# Nanobody variants against a DUF4911 domain protein

The site on the DUF4911 domain-containing protein from Caldimicrobium thiodismutans posed a mixed chemical problem. Aromatic and aliphatic side chains lay among acidic ones on a mostly helical surface, so a binder had to cover hydrophobic groups without stranding the nearby charges. The binder was a nanobody (VHH) of 125 residues.

Target sequence: MMSHKSIFTKSKCLFFQMDPSQIAFLKFILEGYDHLATLTVHDASQGILQISFYPTEEEIIKEILKDFEISYQISSYHQNLKSQ

Starting nanobody: DVQLVESGGGLVNPGGSLRLSCAASGRPVSTLLSGWFRQAPGKEREFVVAIRRNGGTADAVSLEGRFTISRDNAKNTVYLQINSLRPEDTAVYYCASTRIYRDSDTGRRRYFSYWGQGTLVTVSS

Predicted starting complex, target first:
Amino acid sequence: MMSHKSIFTKSKCLFFQMDPSQIAFLKFILEGYDHLATLTVHDASQGILQISFYPTEEEIIKEILKDFEISYQISSYHQNLKSQ
Amino acid sequence: DVQLVESGGGLVNPGGSLRLSCAASGRPVSTLLSGWFRQAPGKEREFVVAIRRNGGTADAVSLEGRFTISRDNAKNTVYLQINSLRPEDTAVYYCASTRIYRDSDTGRRRYFSYWGQGTLVTVSS
């Protein structure tokens, strides 16, 4: 086990489902504030999204998400949504 | 601590134009990221258009550029210009603003959102 600081911090990722009509408003917020996070739309019609952010921003990301009706049916960190 | 009050709604004919106002108080509107939303009867609230603190704008693609947002910092007011009105534009229109700042005591960024009570636009057929 190494006990030294990492030189750069890995992004944290959340997967969630939201009302598709709210996607544009979430994008509006995230794009207006110094690129707080990266939003990926996996399925626009079902509102299945991924948000990636540095761990230091987690608290504000969760505050922003409180303005939305979000179902956390898929709420895990992973990168295996890509096709193999 | 921010209050938003919409005005300018009413009954208009198809093909007409209307300008809605959103008077902000509590903080300068130049420090806020502001936008307009609408909710038609029986439908979900939907995004219309927004303006960033630097003046950049974005709108919903489906609205075909008929909706234009602007800001007057001296009057602390955000405007929505609606052109070529159609019956399907009938809705309650809401002004919204967001504020993010860094708390100097904790170093954390804080987020706030504010909403007006809405103004009704009715487009007659």

All structures and binding effects described here were computed, and none was measured. Numbering runs sequentially along each chain and follows no antibody scheme. Every change was made in the nanobody, and each variant was built on and compared with the reference, meaning the best design so far.

At the start, the nanobody's L33 (CDR1) and A50 (CDR2) rested on target F28, while framework F37 and F47 met target F25 and A24. CDR3 reached toward the target's acidic helix around I60.

## 1. L33F, I51W, I100V, Y111F

L33 lay against target F28, which I51 in CDR2 only grazed. In CDR3, I100 touched target Y33 and I60, while Y111 covered target I60, E63, I64 and D67 and hydrogen-bonded to D67.

The variant was far less likely to bind, by the model, and had no reliable pose. Crowding near target F28 and removal of the tyrosine hydroxyl were both possible causes.

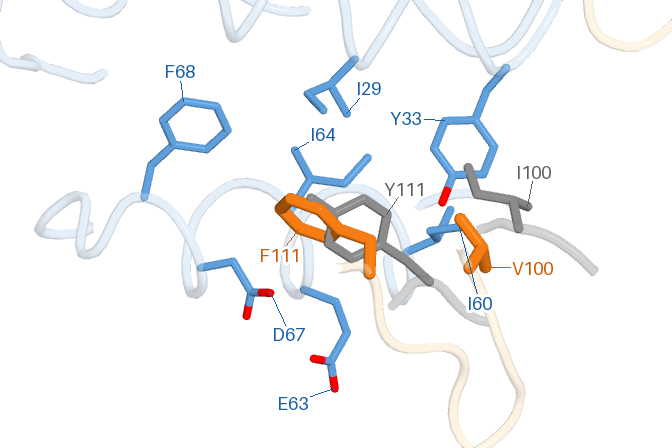
Y111F and I100V near target Y33, I60, I64 and D67, with old side chains gray, new ones orange and target residues blue. Dashes in these pictures mark polar contacts in a single prediction; some don't hold up in repeat predictions, and the text doesn't count them.

## 2. L33I, S34F, R99Y, R109M

In CDR1, L33 touched target F28 and S34 had no stable partner. In CDR3, R99 brushed target Y33, while R109 lay on target L36 and formed a salt bridge with E57.

The set was predicted to be damaging. The variant could not be placed with confidence, so the cause stayed open, although methionine could not have kept the salt bridge.

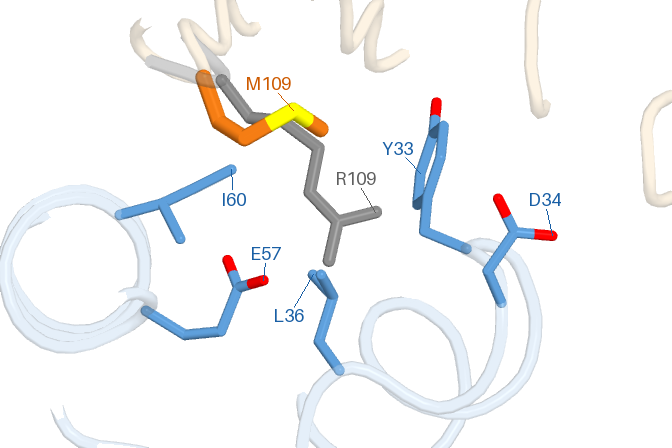
R109M near target L36 and E57, with the variant overlaid on the earlier design's pose.

## 3. I100F, R109V, Y111V

These changes all fell in CDR3, where I100 met target Y33 and I60, R109 paired with target E57, and Y111 lay along the acidic helix.

By the score, the variant was far inferior, and no dependable pose emerged. Short valines may have given up too much reach and polar bonding, or the phenylalanine may have fitted poorly.

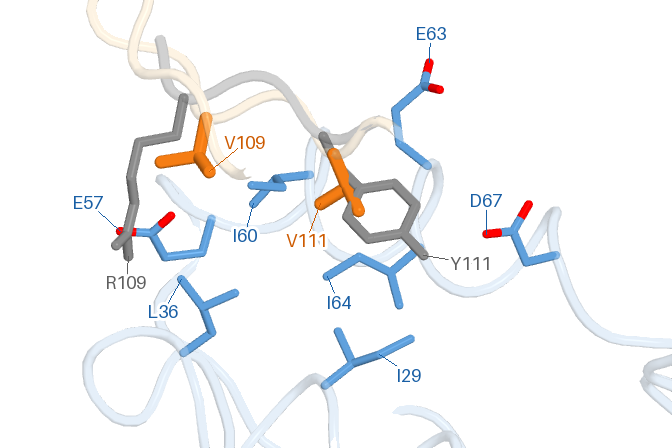
Y111V and R109V, superposed on the earlier design's pose, near target E57, I60, I64 and D67.

## 4. V29I, R52K, A58Y, R110K

V29 in CDR1 and A58 in CDR2 had no lasting target contact. R52 in CDR2 touched target G32 and paired with E31, while R110 in CDR3 skimmed target I60.

The modelled interface improved greatly, and this variant became the reference. Y58 lay against target F28, E31 and G32 and hydrogen-bonded to the backbone of F28 and G32. K52 stayed on target G32 but moved its salt bridge to D34. Framework F37 and F47 gained contact with target F28, whereas the nanobody's I29 and K110 contributed little directly.

Tyrosine seemed the likeliest source of the gain, since its ring could cover exposed surface while its hydroxyl engaged the backbone. However, it was not tested alone.

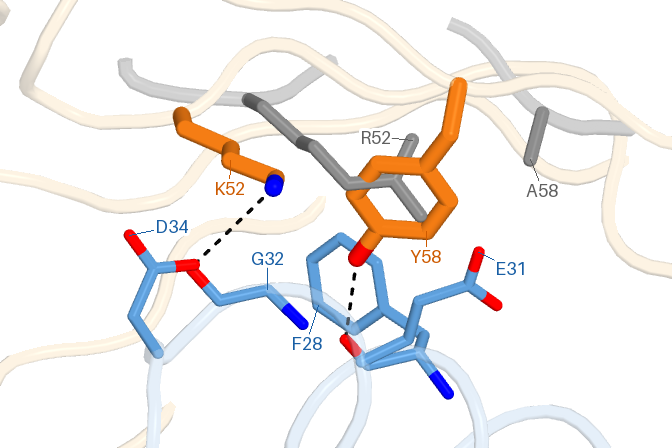
R52K and A58Y beside target F28, E31, G32 and D34.

## 5. G35Q, K52R, R99Y, I100V

G35 lay at the edge of target F28, and K52 paired with target D34. R99 brushed target Y33, and I100 touched both Y33 and I60.

The modelled interface deteriorated sharply, and the pose shifted. Q35 reached target F25, R52 paired with target E31 again, Y99 had no partner, and V100 kept the isoleucine's contacts. Framework F37 lost target F28. A side chain in place of glycine may have displaced the nanobody, though the arginine could also have redirected it.

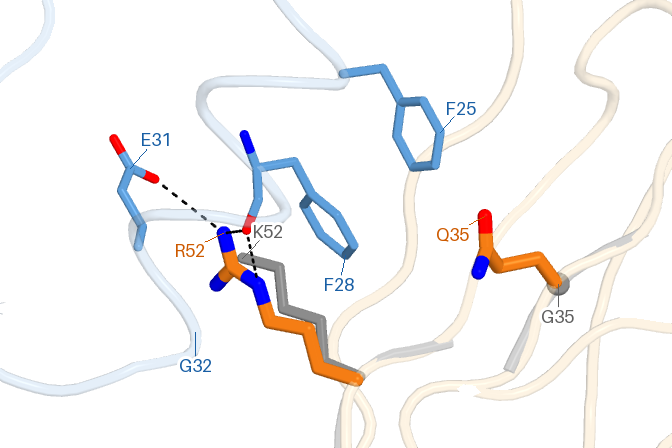
K52R and G35Q near target F25, F28, E31 and G32, with the old binder overlaid on the new pose.

## 6. L33F, Y58W, I100R, R108N

In the reference, L33 nestled among target F28, I29, G32 and Y33, and Y58 bonded to the target backbone. I100 touched target Y33 and I60, and R108 in CDR3 paired with target E59.

These changes were predicted to be severely damaging, leaving no trustworthy pose. Larger rings at close contacts and a charge at a hydrophobic one were all plausible liabilities.

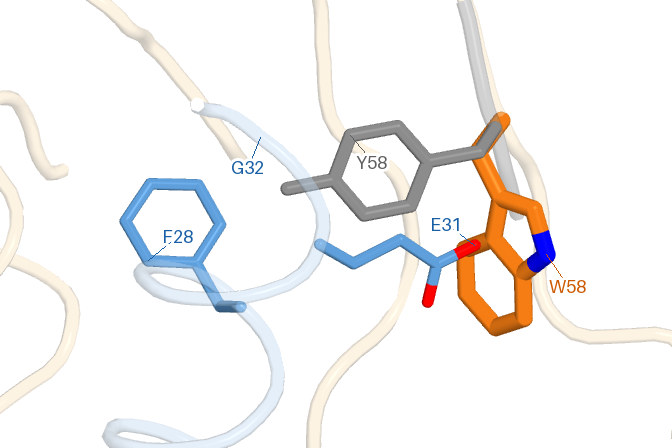
Y58W near target F28, E31 and G32, with the variant placed on the earlier design's pose.

## 7. Y58R, T98S, S113P

Y58 bonded to the backbone of target F28 and G32. In CDR3, T98 and S113 both touched target F25, and T98 hydrogen-bonded to target Y33.

The model made this variant much less likely to bind. In a shifted pose, R58 paired with target E31 but sat near the like-charged target K27. S98 kept its hydrogen bonds, P113 met target D67, and neither touched F25. The new salt bridge apparently could not offset the lost packing and backbone bonds.

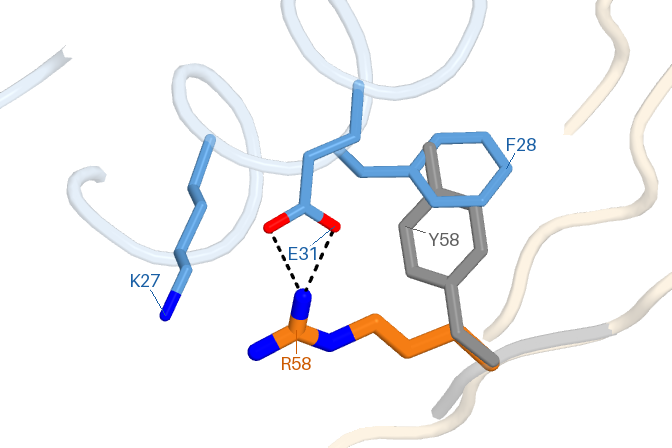
Y58R near target K27, F28 and E31, with the old binder superposed on the new pose.

## 8. L33I, Y58K, T98V, K110R

L33 and Y58 both met target F28 and G32. T98 touched target F25 and bonded to Y33, while K110 grazed target I60 and E63.

The result was markedly inferior by the score. I33 lost target G32, K58 kept only target F28, and R110 remained peripheral. V98 met target I29 and retained the backbone hydrogen bond to Y33, but lacked a hydroxyl for the other bond. Poorer coverage of target G32 and missing hydroxyl bonds probably both contributed.

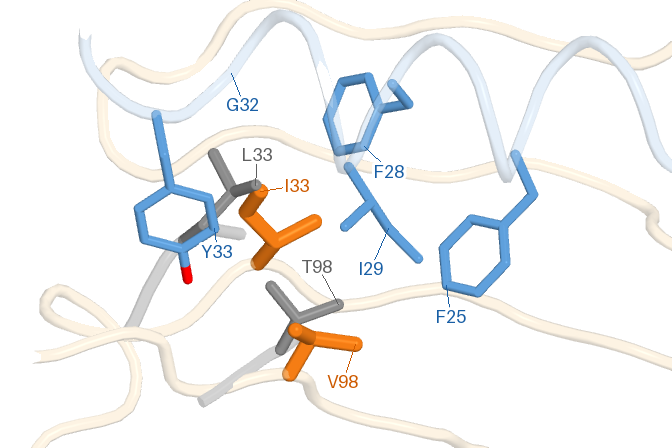
L33I and T98V among target F25, F28, I29, G32 and Y33.

## 9. N54G, R99W, F112S

N54 in CDR2 and F112 in CDR3 had no persistent target contact, and R99 only brushed target Y33.

The combination was predicted to be advantageous and was carried forward as the reference. G54 and S112 still had no partners, and W99 remained at the fringe of target Y33. The contacts did not explain the gain, which may have reflected loop conformation.

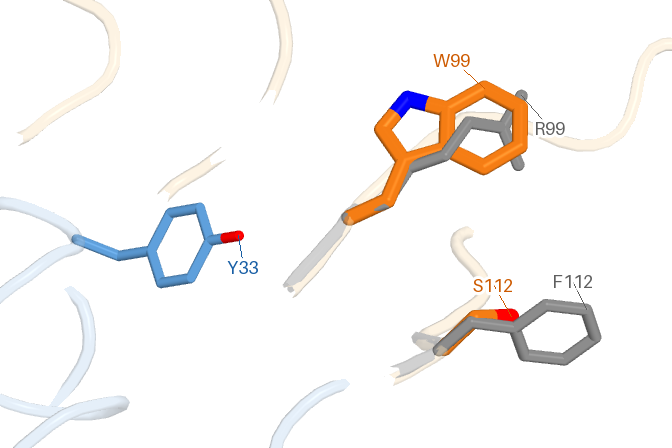
R99W and F112S, shown with target Y33.

## 10. L33N, Y58I, R108G

L33 and Y58 covered the stretch around target F28 and G32, while R108 formed a salt bridge with target E59.

A large deterioration of the modelled interface followed. N33 hydrogen-bonded to the backbone of target F28 but lost I29, G32 and Y33. I58 touched only target F28, G108 touched nothing, and framework F37 and F47 both lost target F28. The added polar bond seemed a poor exchange for so much hydrophobic coverage.

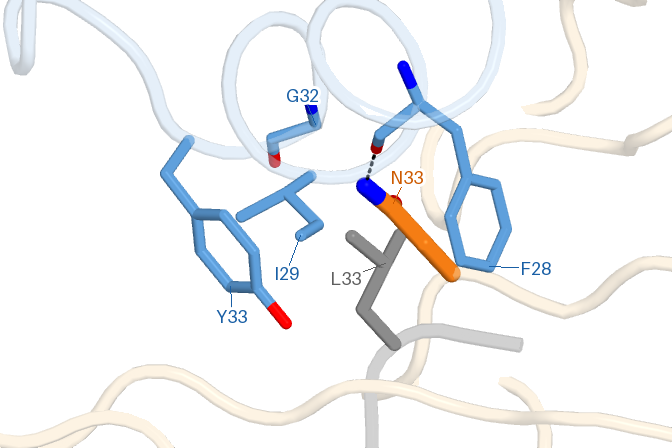
L33N beside target F28, I29, G32 and Y33.

## 11. L33F, G35I, I100F, R109N

L33 and, marginally, G35 faced target F28. I100 met target Y33 and I60, and R109 touched target I60 while pairing with E57.

Binding became far less likely, by the model, and the placement was uncertain. Enlarging positions 33, 35 and 100 together may have prevented the surfaces from closing.

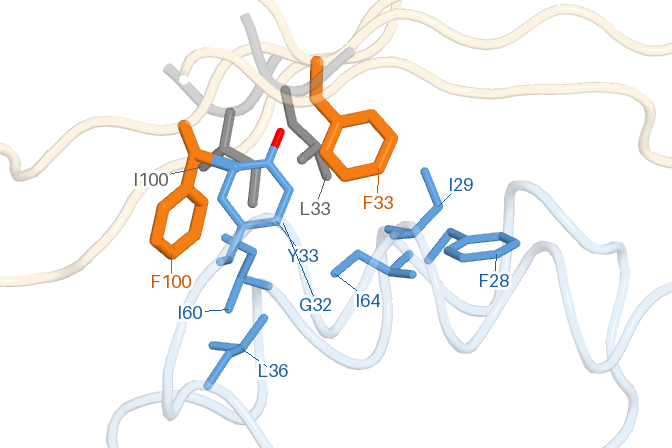
L33F and I100F near target F28, I29, Y33 and I60.

## 12. S34L, G35N, Y58F, I100L

S34 and G35 made glancing contact with target F28. Y58 bonded to the target backbone, and I100 rested on target Y33 and I60.

The prediction was of heavy damage, with no credible pose. Phenylalanine lacked the hydroxyl for those backbone bonds, but added bulk in CDR1 was an equally possible cause.

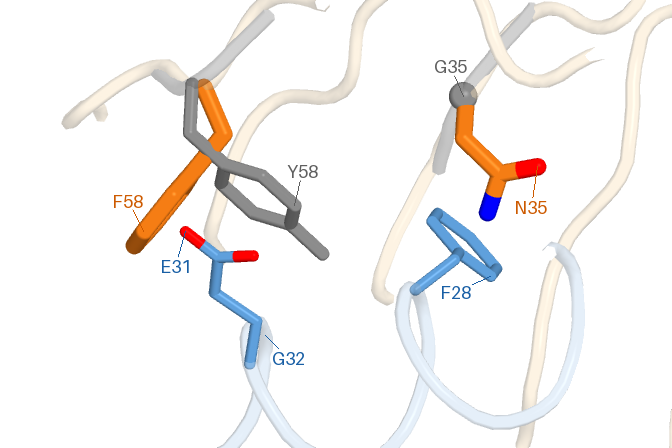
Y58F and G35N near target F28, E31 and G32, with the variant overlaid on the earlier design's pose.

## 13. L33K, Y58D, Y111F

L33 and Y58 flanked target F28 and G32, while Y111 lay against target I29, I64 and D67.

This variant proved far inferior by the score. K33 bonded to the backbone of target F28 but lost I29 and Y33. D58 made no stable contact, and K52 lost its salt bridge to target D34. F111 kept the tyrosine's partners and added target E63, so the charges at positions 33 and 58 were the likelier problem. Aspartate was probably ill suited to the neighborhood of target E31.

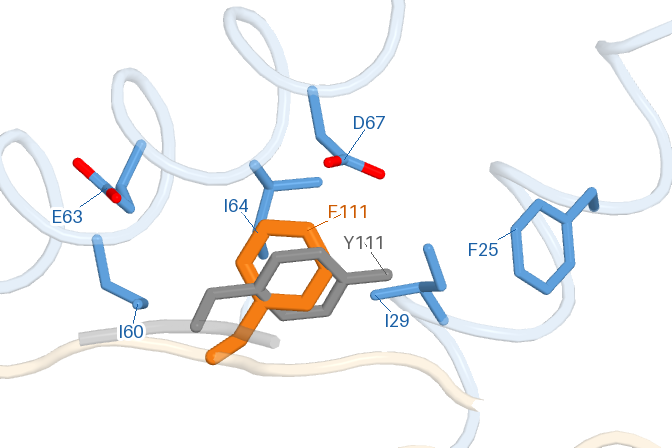
Y111F near target I29, E63, I64 and D67.

## 14. S30D, W99R, G107D, K110T

S30 in CDR1 and G107 in CDR3 had no regular partners. W99 skimmed target Y33, and K110 skimmed target I60 and E63.

The changes were predicted to be tolerated, with essentially no difference, and the reference was kept. R99 made a backbone hydrogen bond to target Y33, T110 bonded to target E63, and neither aspartate engaged the target. These peripheral positions appeared permissive, and tryptophan at 99 seemed dispensable.

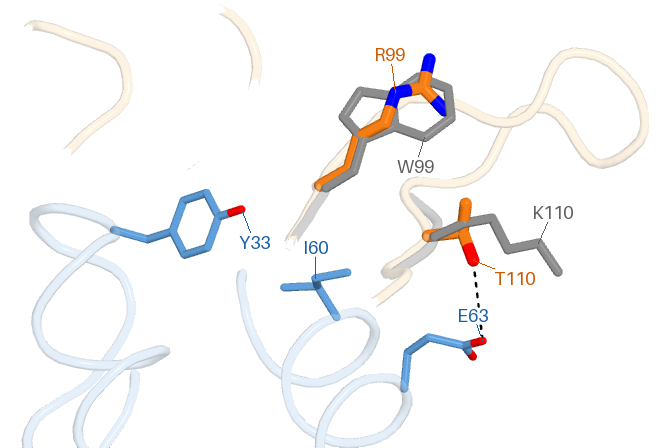
K110T and W99R with target Y33, I60 and E63.

## 15. I100L, R108H, R109N

I100 touched target Y33 and I60, while R108 and R109 formed salt bridges with target E59 and E57, respectively.

By the model, the variant was about as likely to bind as the reference, which stayed in place. L100 preserved the hydrophobic contacts and H108 disengaged. N109 touched target I60 and hydrogen-bonded to E59. Elsewhere, the nanobody's R102 paired with target E57 and S113 bonded to target D67, which may have compensated for the lost salt bridges.

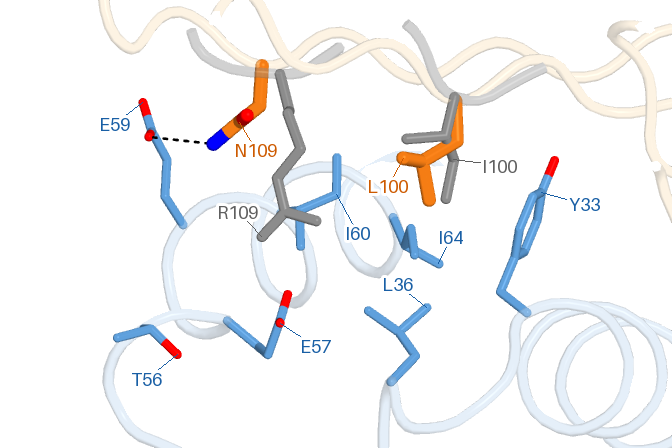
R109N and I100L near target Y33, E57, E59 and I60.

## 16. L33F, G35M, A50F, Y111W

L33, A50 and, lightly, G35 all faced target F28. Y111 met target I29, I64 and D67.

The modelled interface deteriorated severely, and no pose could be trusted. Every change added volume, so crowding around target F28 was a reasonable inference.

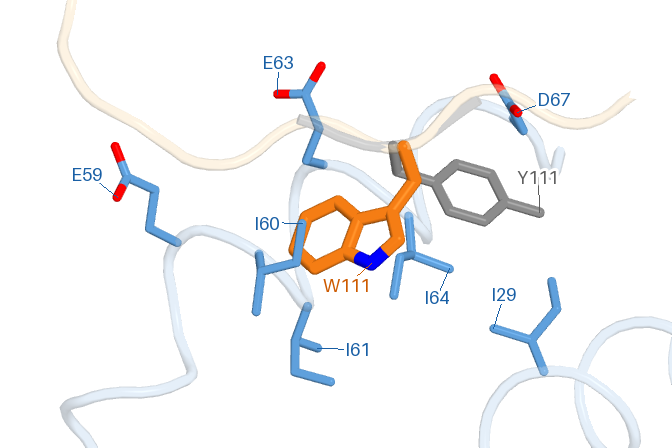
Y111W near target I29, E63, I64 and D67, with the variant superposed on the earlier design's pose.

## 17. R53V, I100A, Y111W

R53 in CDR2 and I100 both touched target Y33, and I100 also reached target I60. Y111 lay on target I29, I64 and D67.

The variant was inferior by the score. V53 lost contact, and A100 kept only target Y33. W111 spread onto target I60 and E63 and bonded to the E63 backbone. The larger ring evidently could be accommodated, but may not have repaid the thinner packing at positions 53 and 100.

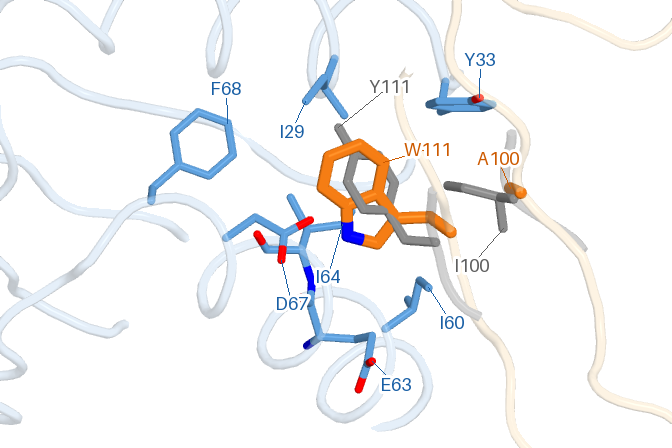
Y111W and I100A among target I29, Y33, I60, E63, I64 and D67.

## What the predictions favor at this site

Variant 9 was the best design overall, carrying V29I, R52K, N54G, A58Y, R99W, R110K and F112S. It was far superior to the start by the score, and its predicted interface was confident.

Final nanobody: DVQLVESGGGLVNPGGSLRLSCAASGRPISTLLSGWFRQAPGKEREFVVAIKRGGGTYDAVSLEGRFTISRDNAKNTVYLQINSLRPEDTAVYYCASTWIYRDSDTGRRKYSSYWGQGTLVTVSS

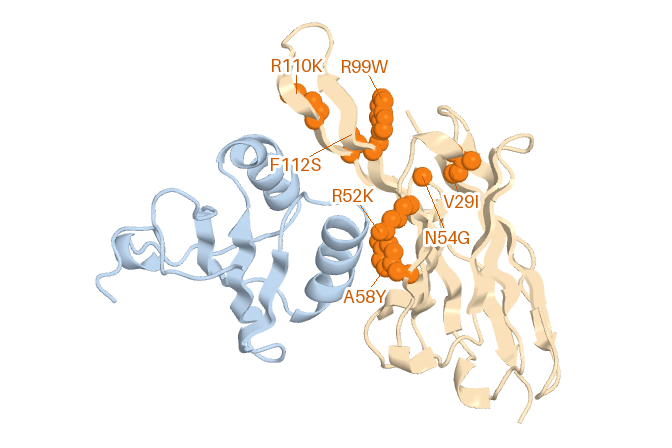
The whole final complex, with the target pale blue, the binder pale orange and side chains that differ from the start as orange spheres.

Because changes always came in groups, preferences at single positions remained inferences. The predictions favored close hydrophobic coverage of target F25, F28, I29, G32 and Y33. On the nanobody, this meant leucine at 33, small residues at 35 and 50, and framework aromatics at 37, 47 and 115. Tyrosine at 58 supplied both a ring and backbone hydrogen bonds, and every variant that replaced it fared far worse. K52 beside it paired with target D34.

In CDR3, the predictions favored threonine at 98 to bond with target Y33, isoleucine or leucine at 100 to span target Y33 and I60, and an aromatic at 111 over target I29 and I64. The arginines facing target E57 and E59 appeared replaceable when other polar contacts formed. The main things to avoid were extra bulk against target F28, polar or charged residues at nanobody position 33, and loss of the tyrosine at 58.